Client: How does a binder grip a site that mixes a greasy helix, an exposed strand edge and scattered charges? My target is a BON domain-containing protein from Nitrospinaceae.

Target sequence: MNRKAGMVVALMLIFGLPVNAEAQEKRPPWRIMAEALTYLHGVPEVAWVKFEDHKVLIGWRGMPRKFARINKTAARNAAHALHSEVTVYSLPAEQTSLKEGEEESYLCKTVANPHEIVESNCR

Starting 67-residue minibinder: MILKIRANDPVIVIEIEEDEETGITTVYVSDKNGNAIAFPIRDEEDEEISLEMIKEYIEELIAENEQ

Co-folded model of the target and the binder:
């Protein structure tokens, strides 16, 4: 079964819009980070990856044995590709955003610049 | 492939991309503010779950713009 065709049809039915190609005018930071982080698509426990400015949020359905390493690699890859400091947050898959306020709303955090991991509490 | 959805300005862009080596299809949903989310679809089970999450995320974006 052609998965791409099924996804296109499903999205068109949900929103009633035609599928078309549009020209890309510039490469926003999220595209640069997304290219650097495509390896996460092969990690079965990763439900989604969200990009906001210089932040990456990873939504997890489960925690693999190499959870901490995956988070640190993501931070290094994103920071290196963007030539800037990036913060990676890991979240439960059902939580698609960071909560404002004092309550911690993430599983762990990793900060990297293009040269090194600045901090991480991912285990 | 790019889907462009317009709801009260701003524009939401949906892109579907397949990695030919792995067969994994990824759906990207982005907005004009430079925010984006990627949903990797690895099998039929992922597809069902991910479509529901994509629907919910897009509905939230639309609701935010109706304020």
């Amino acid at each position: 079964m052609n998965r791409k065709a099924g996804m296109v049809v499903a999205l068109m039915l949900i929103f009633g819009l035609p599928v078309n190609a549009e020209a890309q005018e510039k490469r926003p930071p999220w595209r640069i980070m997304a290219e650097a982080l495509t390896y996460l698509h092969g990690v079965p426990e990763v439900a989604w990856v969200k990009f906001e400015d210089h932040k990456v949020l990873i939504g997890w359905r489960g925690m693999p044995r190499k959870f901490a390493r995956i988070n640190k690699t993501a931070a290094r890859n994103a920071a290196h590709a963007l030539h800037s400091e990036v913060t990676v947050y890991s979240l439960p898959a059902e939580q698609t955003s960071l909560k404002e306020g004092e309550e911690e709303s993430y599983l762990c955090k990793t900060v990297a610049n293009p040269h090194e991991i600045v901090e991480s509490n991912c285990r | 492939m790019i889907l462009k959805i317009r709801a009260n300005d701003p524009v939401i862009v949906i892109e579907i991309e397949e990695d030919e080596e792995t067969g994994i299809t990824t759906v990207y949903v982005s907005d004009k503010n430079g925010n984006a989310i990627a949903f990797p679809i690895r099998d039929e089970e992922d597809e069902e779950i991910s479509l529901e999450m994509i629907k919910e995320y897009i509905e939230e974006l639309i609701a935010e713009n109706e304020q």

Consultant: It has to bury nonpolar surface while satisfying nearby polar groups. Every structure and outcome here is computed, not measured. Changes are always in the binder, and the partners they touch are the target's.

Client: In the first trial, E15V/P40K/D43E/Y57K, E15 starts salt-bridged to R31, P40 touches H41, D43 grazes R3 and Y57 meets K50. Is binding preserved, improved or reduced?

Consultant: Greatly reduced, in the prediction. No reliable pose emerges, so contacts cannot explain it, though valine cannot keep the salt bridge.

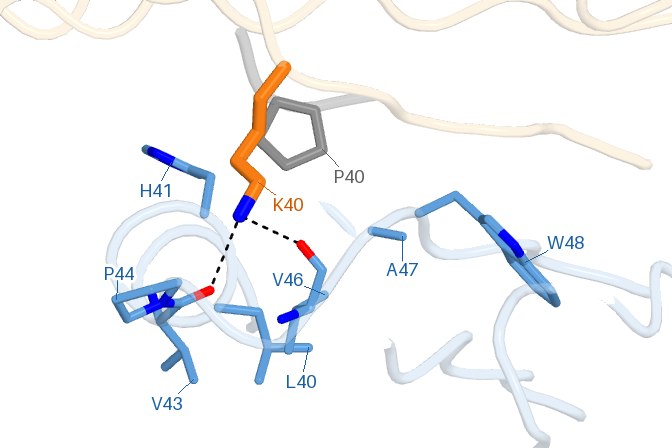
P40K near target L40, H41 and V46, with the old side chain gray, the new one orange and target residues blue. The close-ups each come from a single predicted structure, whose polar contacts are dashed; a bond that most other predictions lack is treated as absent in the text.

Client: Y28 touches W30 and H41, D46 pairs with R61, and L51 meets M7. Would Y28M/D46L/L51Y strengthen binding?

Consultant: No, it is predicted to weaken sharply. The binder shifts, M28 only grazes W30, and L46 and Y51 lack steady partners. Loosening several anchors together probably explains it.

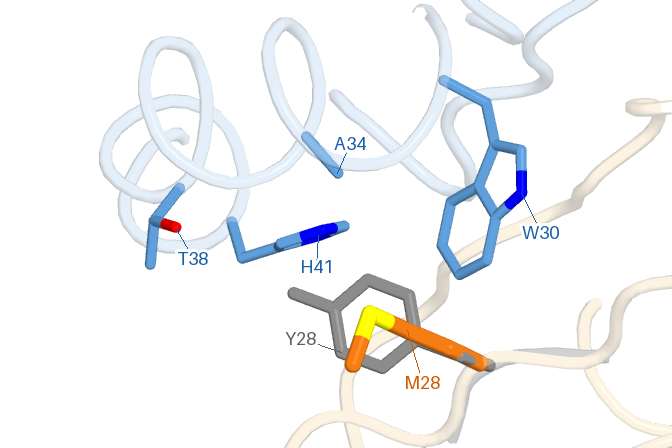
Y28M beside target W30 and H41.

Client: I24 and P40 both touch H41, and I58 meets F15. Is I24V/P40F/I58V affinity-enhancing, reducing or neutral?

Consultant: Enhancing, as modelled, so this becomes the working design. Both valines keep their partners. F40, on the binder's fourth strand, nestles among L40, H41, V46 and V49 and forms a backbone hydrogen bond with A47, although binder T26 loses H41. The ring plausibly fills a hydrophobic hollow, while removing proline frees a backbone NH for strand pairing. No change is isolated, however.

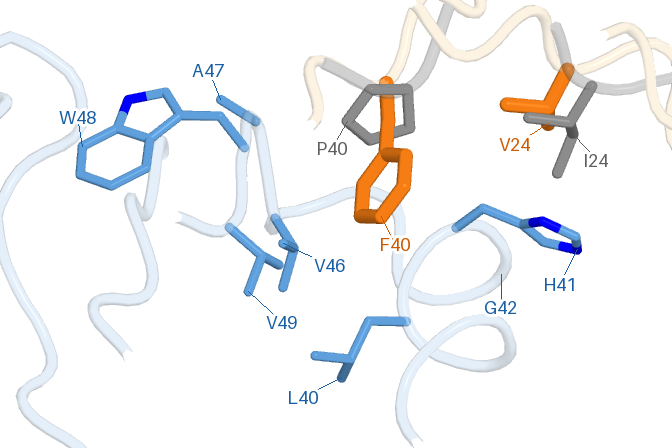
P40F/I24V among target L40, H41, V46, A47 and V49.

Client: R6 has no steady partner, G34 skims W30 and F51, and loop residue R42 hydrogen-bonds to the backbone of L40, H41, V43 and V46. Does R6H/G34W/R42L leave binding unchanged?

Consultant: No, predicted binding plunges, with no dependable pose. Leucine cannot donate arginine's side-chain hydrogen bonds, and tryptophan may crowd the strand, but both are guesses.

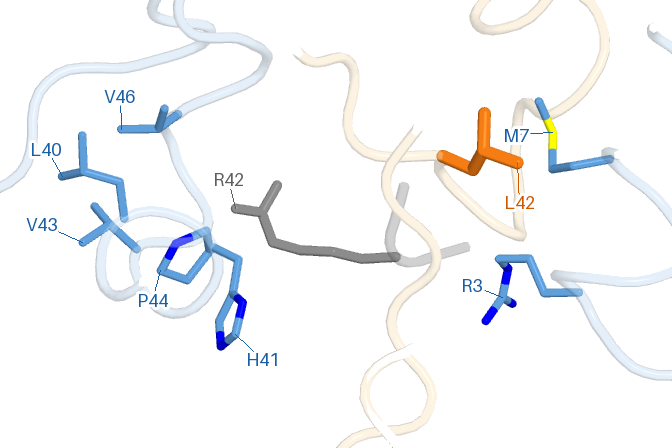
R42L laid onto the earlier pose, near target L40, H41, V43 and V46.

Client: M1 touches V8, A36 touches W30, E47 pairs with R3, and Y57 meets K50. How does binding fare after M1L/A36I/E47R/Y57H?

Consultant: Computed binding is reduced. L1 keeps V8, and I36 keeps its backbone bond to F51 but trades W30 for R31. R47 loses the salt bridge, and H57 only brushes K50 and T96. Charge reversal and poorer packing around W30 may both contribute.

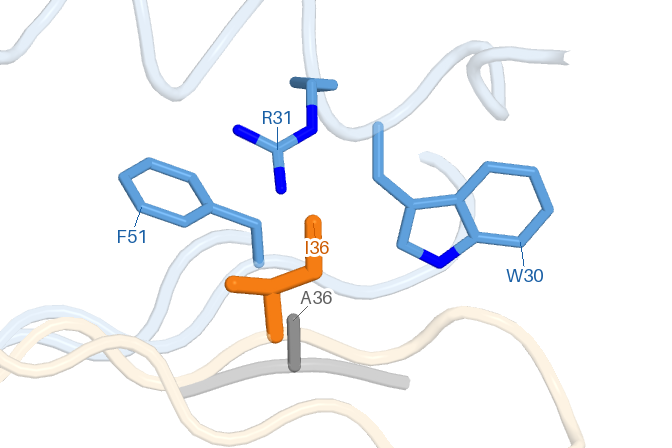
A36I beside target W30, R31 and F51.

Client: E17 lacks a steady partner, G34 skims W30 and F51, and I41 and E47 both engage R3 and M7. Would E17Q/G34A/I41A/E47I bind more strongly?

Consultant: No, it is expected to bind far more weakly. Q17, A34 and A41 merely graze R31, W30 and R3, respectively. I47 touches R3 and M7 without the salt bridge. The hold on the target's first helix probably suffers.

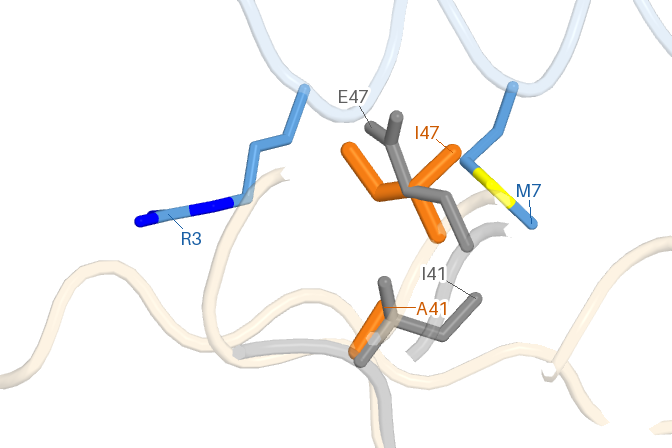
E47I/I41A against target R3 and M7.

Client: V24 touches H41, R42 bonds to the target backbone, and D46 pairs with R61. How would you categorise V24A/R42K/D46E?

Consultant: Affinity-reducing, by prediction. E46 keeps the salt bridge, but A24 loses H41 and K42 loses the bond to L40. Lysine may be unable to match the spread of arginine's hydrogen-bond donors.

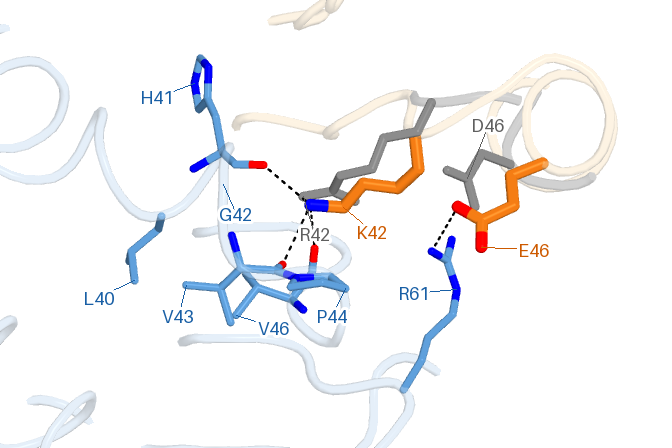
R42K/D46E near target L40, H41, V43, V46 and R61.

Client: I2 skims A21 through A23, V24 touches H41, N35 skims F51 and E52, and F39 rests on W48. Is binding unchanged by I2K/V24Y/N35W/F39I?

Consultant: No, modelled binding falls steeply. Y24 keeps H41, W35 meets E52, and K2 hydrogen-bonds to Q24 but approaches positive R31. I39 scarcely reaches W48, and contacts with V8 and F15 are lost elsewhere. Repulsion and lost packing likely outweigh the gains.

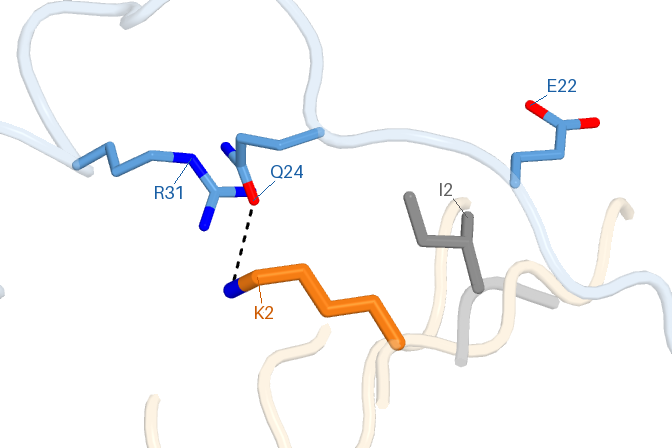
I2K near target E22, Q24 and R31, with the old binder laid onto the new pose.

Client: M1 touches V8, binder K4 pairs with E22, and M53 rests on W48. Does M1I/K4L/M53W preserve, improve or reduce binding?

Consultant: It greatly reduces predicted binding. Without a trustworthy pose the cause is unclear, though leucine cannot supply the charge that E22 paired with.

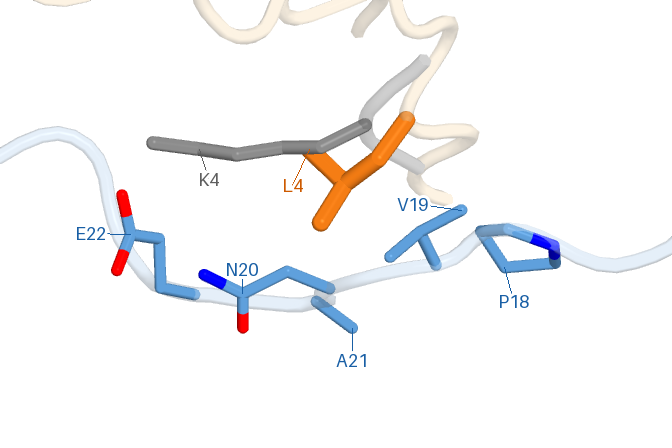
K4L laid onto the earlier pose, near target N20 and E22.

Client: T25 touches R3, S30 touches W30, D43 grazes R3, and M53 meets W48. Would T25Y/S30Y/D43Q/M53Y tighten binding?

Consultant: No, computed binding is much weaker, and the binder finds no convincing placement. Tyrosines may be too large where small residues already met the target.

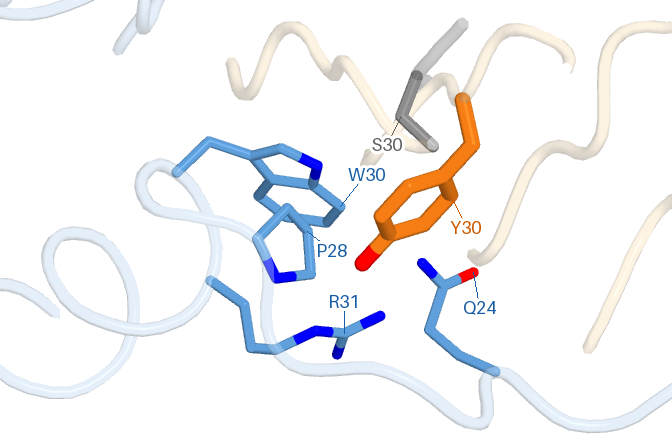
S30Y laid onto the earlier pose, near target W30 and R31.

Client: E15 pairs with R31, V24 touches H41, and helical L51 sits among M7, A10, L11 and I14. Which category fits E15Q/V24I/L51E?

Consultant: Strongly affinity-reducing, as modelled. Q15 still hydrogen-bonds to R31 and I24 keeps H41, but E51 disengages and the binder shifts. Burying a carboxylate against that greasy helix is probably too costly.

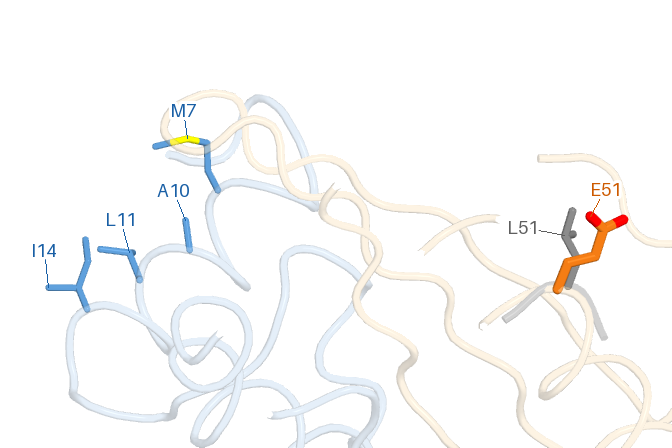
L51E beside target M7, A10, L11 and I14.

Client: Binder I14 touches F15, while G34 and N35 skim the surface around F51. Does I14Y/G34I/N35K leave binding as it is?

Consultant: No, predicted binding drops heavily. The pose moves, and K35 reaches W30, but Y14 and I34 have no steady partners. Their extra bulk may not fit the earlier arrangement.

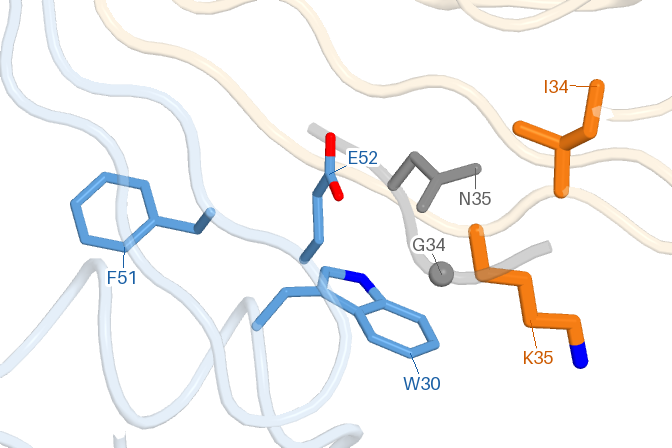
N35K/G34I near target W30, F51 and E52.

Client: N8 and P10 lack steady partners, D46 pairs with R61, and I49 grazes it. Is binding preserved, improved or reduced following N8G/P10V/D46Q/I49E?

Consultant: Improved, in the prediction, and all four changes join the working design. E49 takes over the R61 salt bridge while Q46 lies against that arginine, possibly a better geometry. G8 and V10 stay off the target, but could help through the fold.

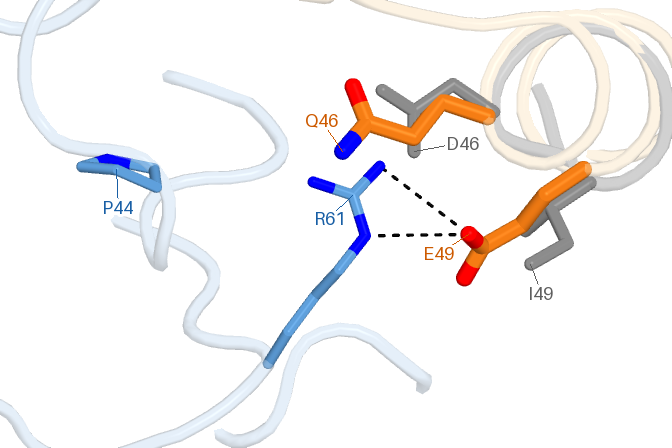
D46Q/I49E near target P44 and R61.

Client: S30 touches W30, K32 has no steady partner, E47 engages R3 and M7, and K55 meets target I14. Would S30V/K32R/E47Q/K55A strengthen binding?

Consultant: No, expected binding stays about the same, so the working design stands. V30 keeps W30, R32 remains free, Q47 retains only M7, and A55 grazes I14 and F15. Either the R3 salt bridge is dispensable or new contacts elsewhere compensate.

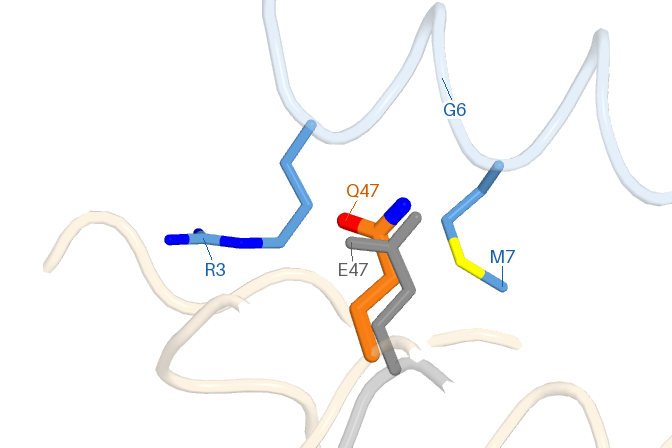
E47Q beside target R3, G6 and M7.

Client: E18 grazes target N2 and K4, I37 lies against W48 and K50, and M53 meets W48. How would you class E18S/I37L/M53Q?

Consultant: Roughly affinity-neutral, as computed, and it is not carried forward. S18 remains peripheral, L37 keeps both partners and adds T96, and Q53 trades W48 for a hydrogen bond to A93's backbone. These exchanges may balance.

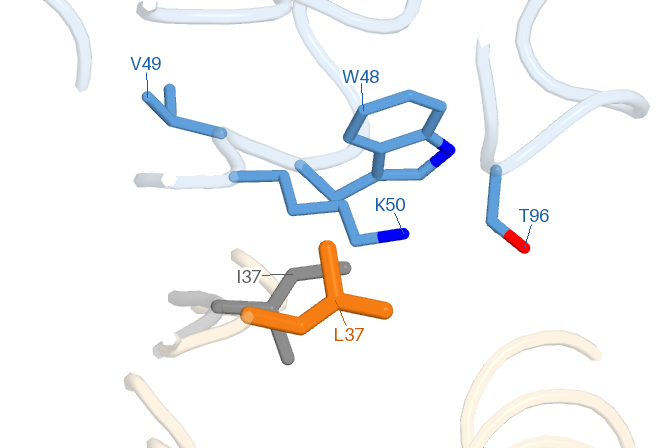
I37L beside target W48, K50 and T96.

Client: I5 touches F15 and L17, Y28 touches W30, K32 is free, and F40 occupies its hollow. Does I5M/Y28W/K32R/F40Y leave binding unchanged?

Consultant: No, predicted binding goes down. M5 and Y40 keep the same partners, R32 stays free, and W28 adds A34 and F51, so the contacts do not explain it. Burying Y40's hydroxyl is one possible cost.

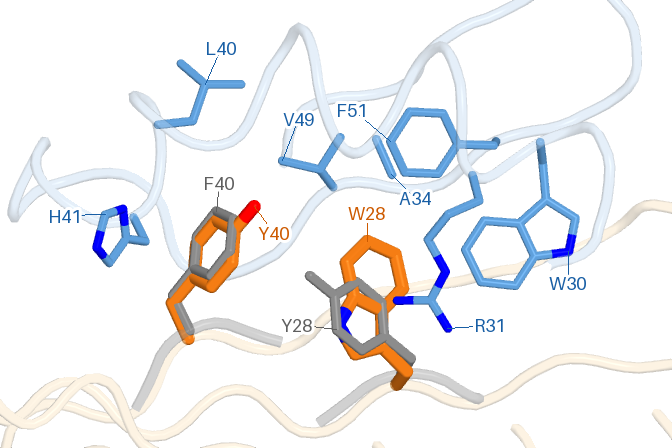
F40Y/Y28W among target W30, A34, L40, H41, V49 and F51.

Client: Which design is best overall?

Consultant: The predictions favor the one carrying I24V/P40F/I58V and N8G/P10V/D46Q/I49E.

Final sequence: MILKIRAGDVVIVIEIEEDEETGVTTVYVSDKNGNAIAFFIRDEEQEEESLEMIKEYVEELIAENEQ

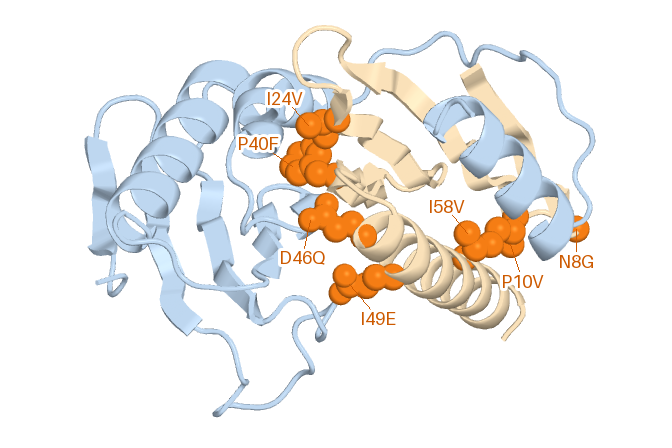
The final complex, with the target pale blue, the binder pale orange and side chains that differ from the start as orange spheres.

Client: What does this target want from a binder?

Consultant: The predictions favor a strand whose positions 36, 38 and 40 pair with the backbone of target F51, V49 and A47. Phenylalanine suits the hollow at binder position 40 and covers target W48 from 39, while arginine at 42 donates hydrogen bonds to the target backbone. Nonpolar side chains at binder 14, 16, 41 and 51 cover the target's first helix, and binder K4, E15 and E49 complement target E22, R31 and R61.

They disfavor designs with an acid at 51, shortened side chains at 41 or 42, or large ones at 25, 30 and 34, while tolerating valine at 30, leucine at 37 and glutamine at 47 or 53. Since every trial combines changes, each single-position preference remains an inference.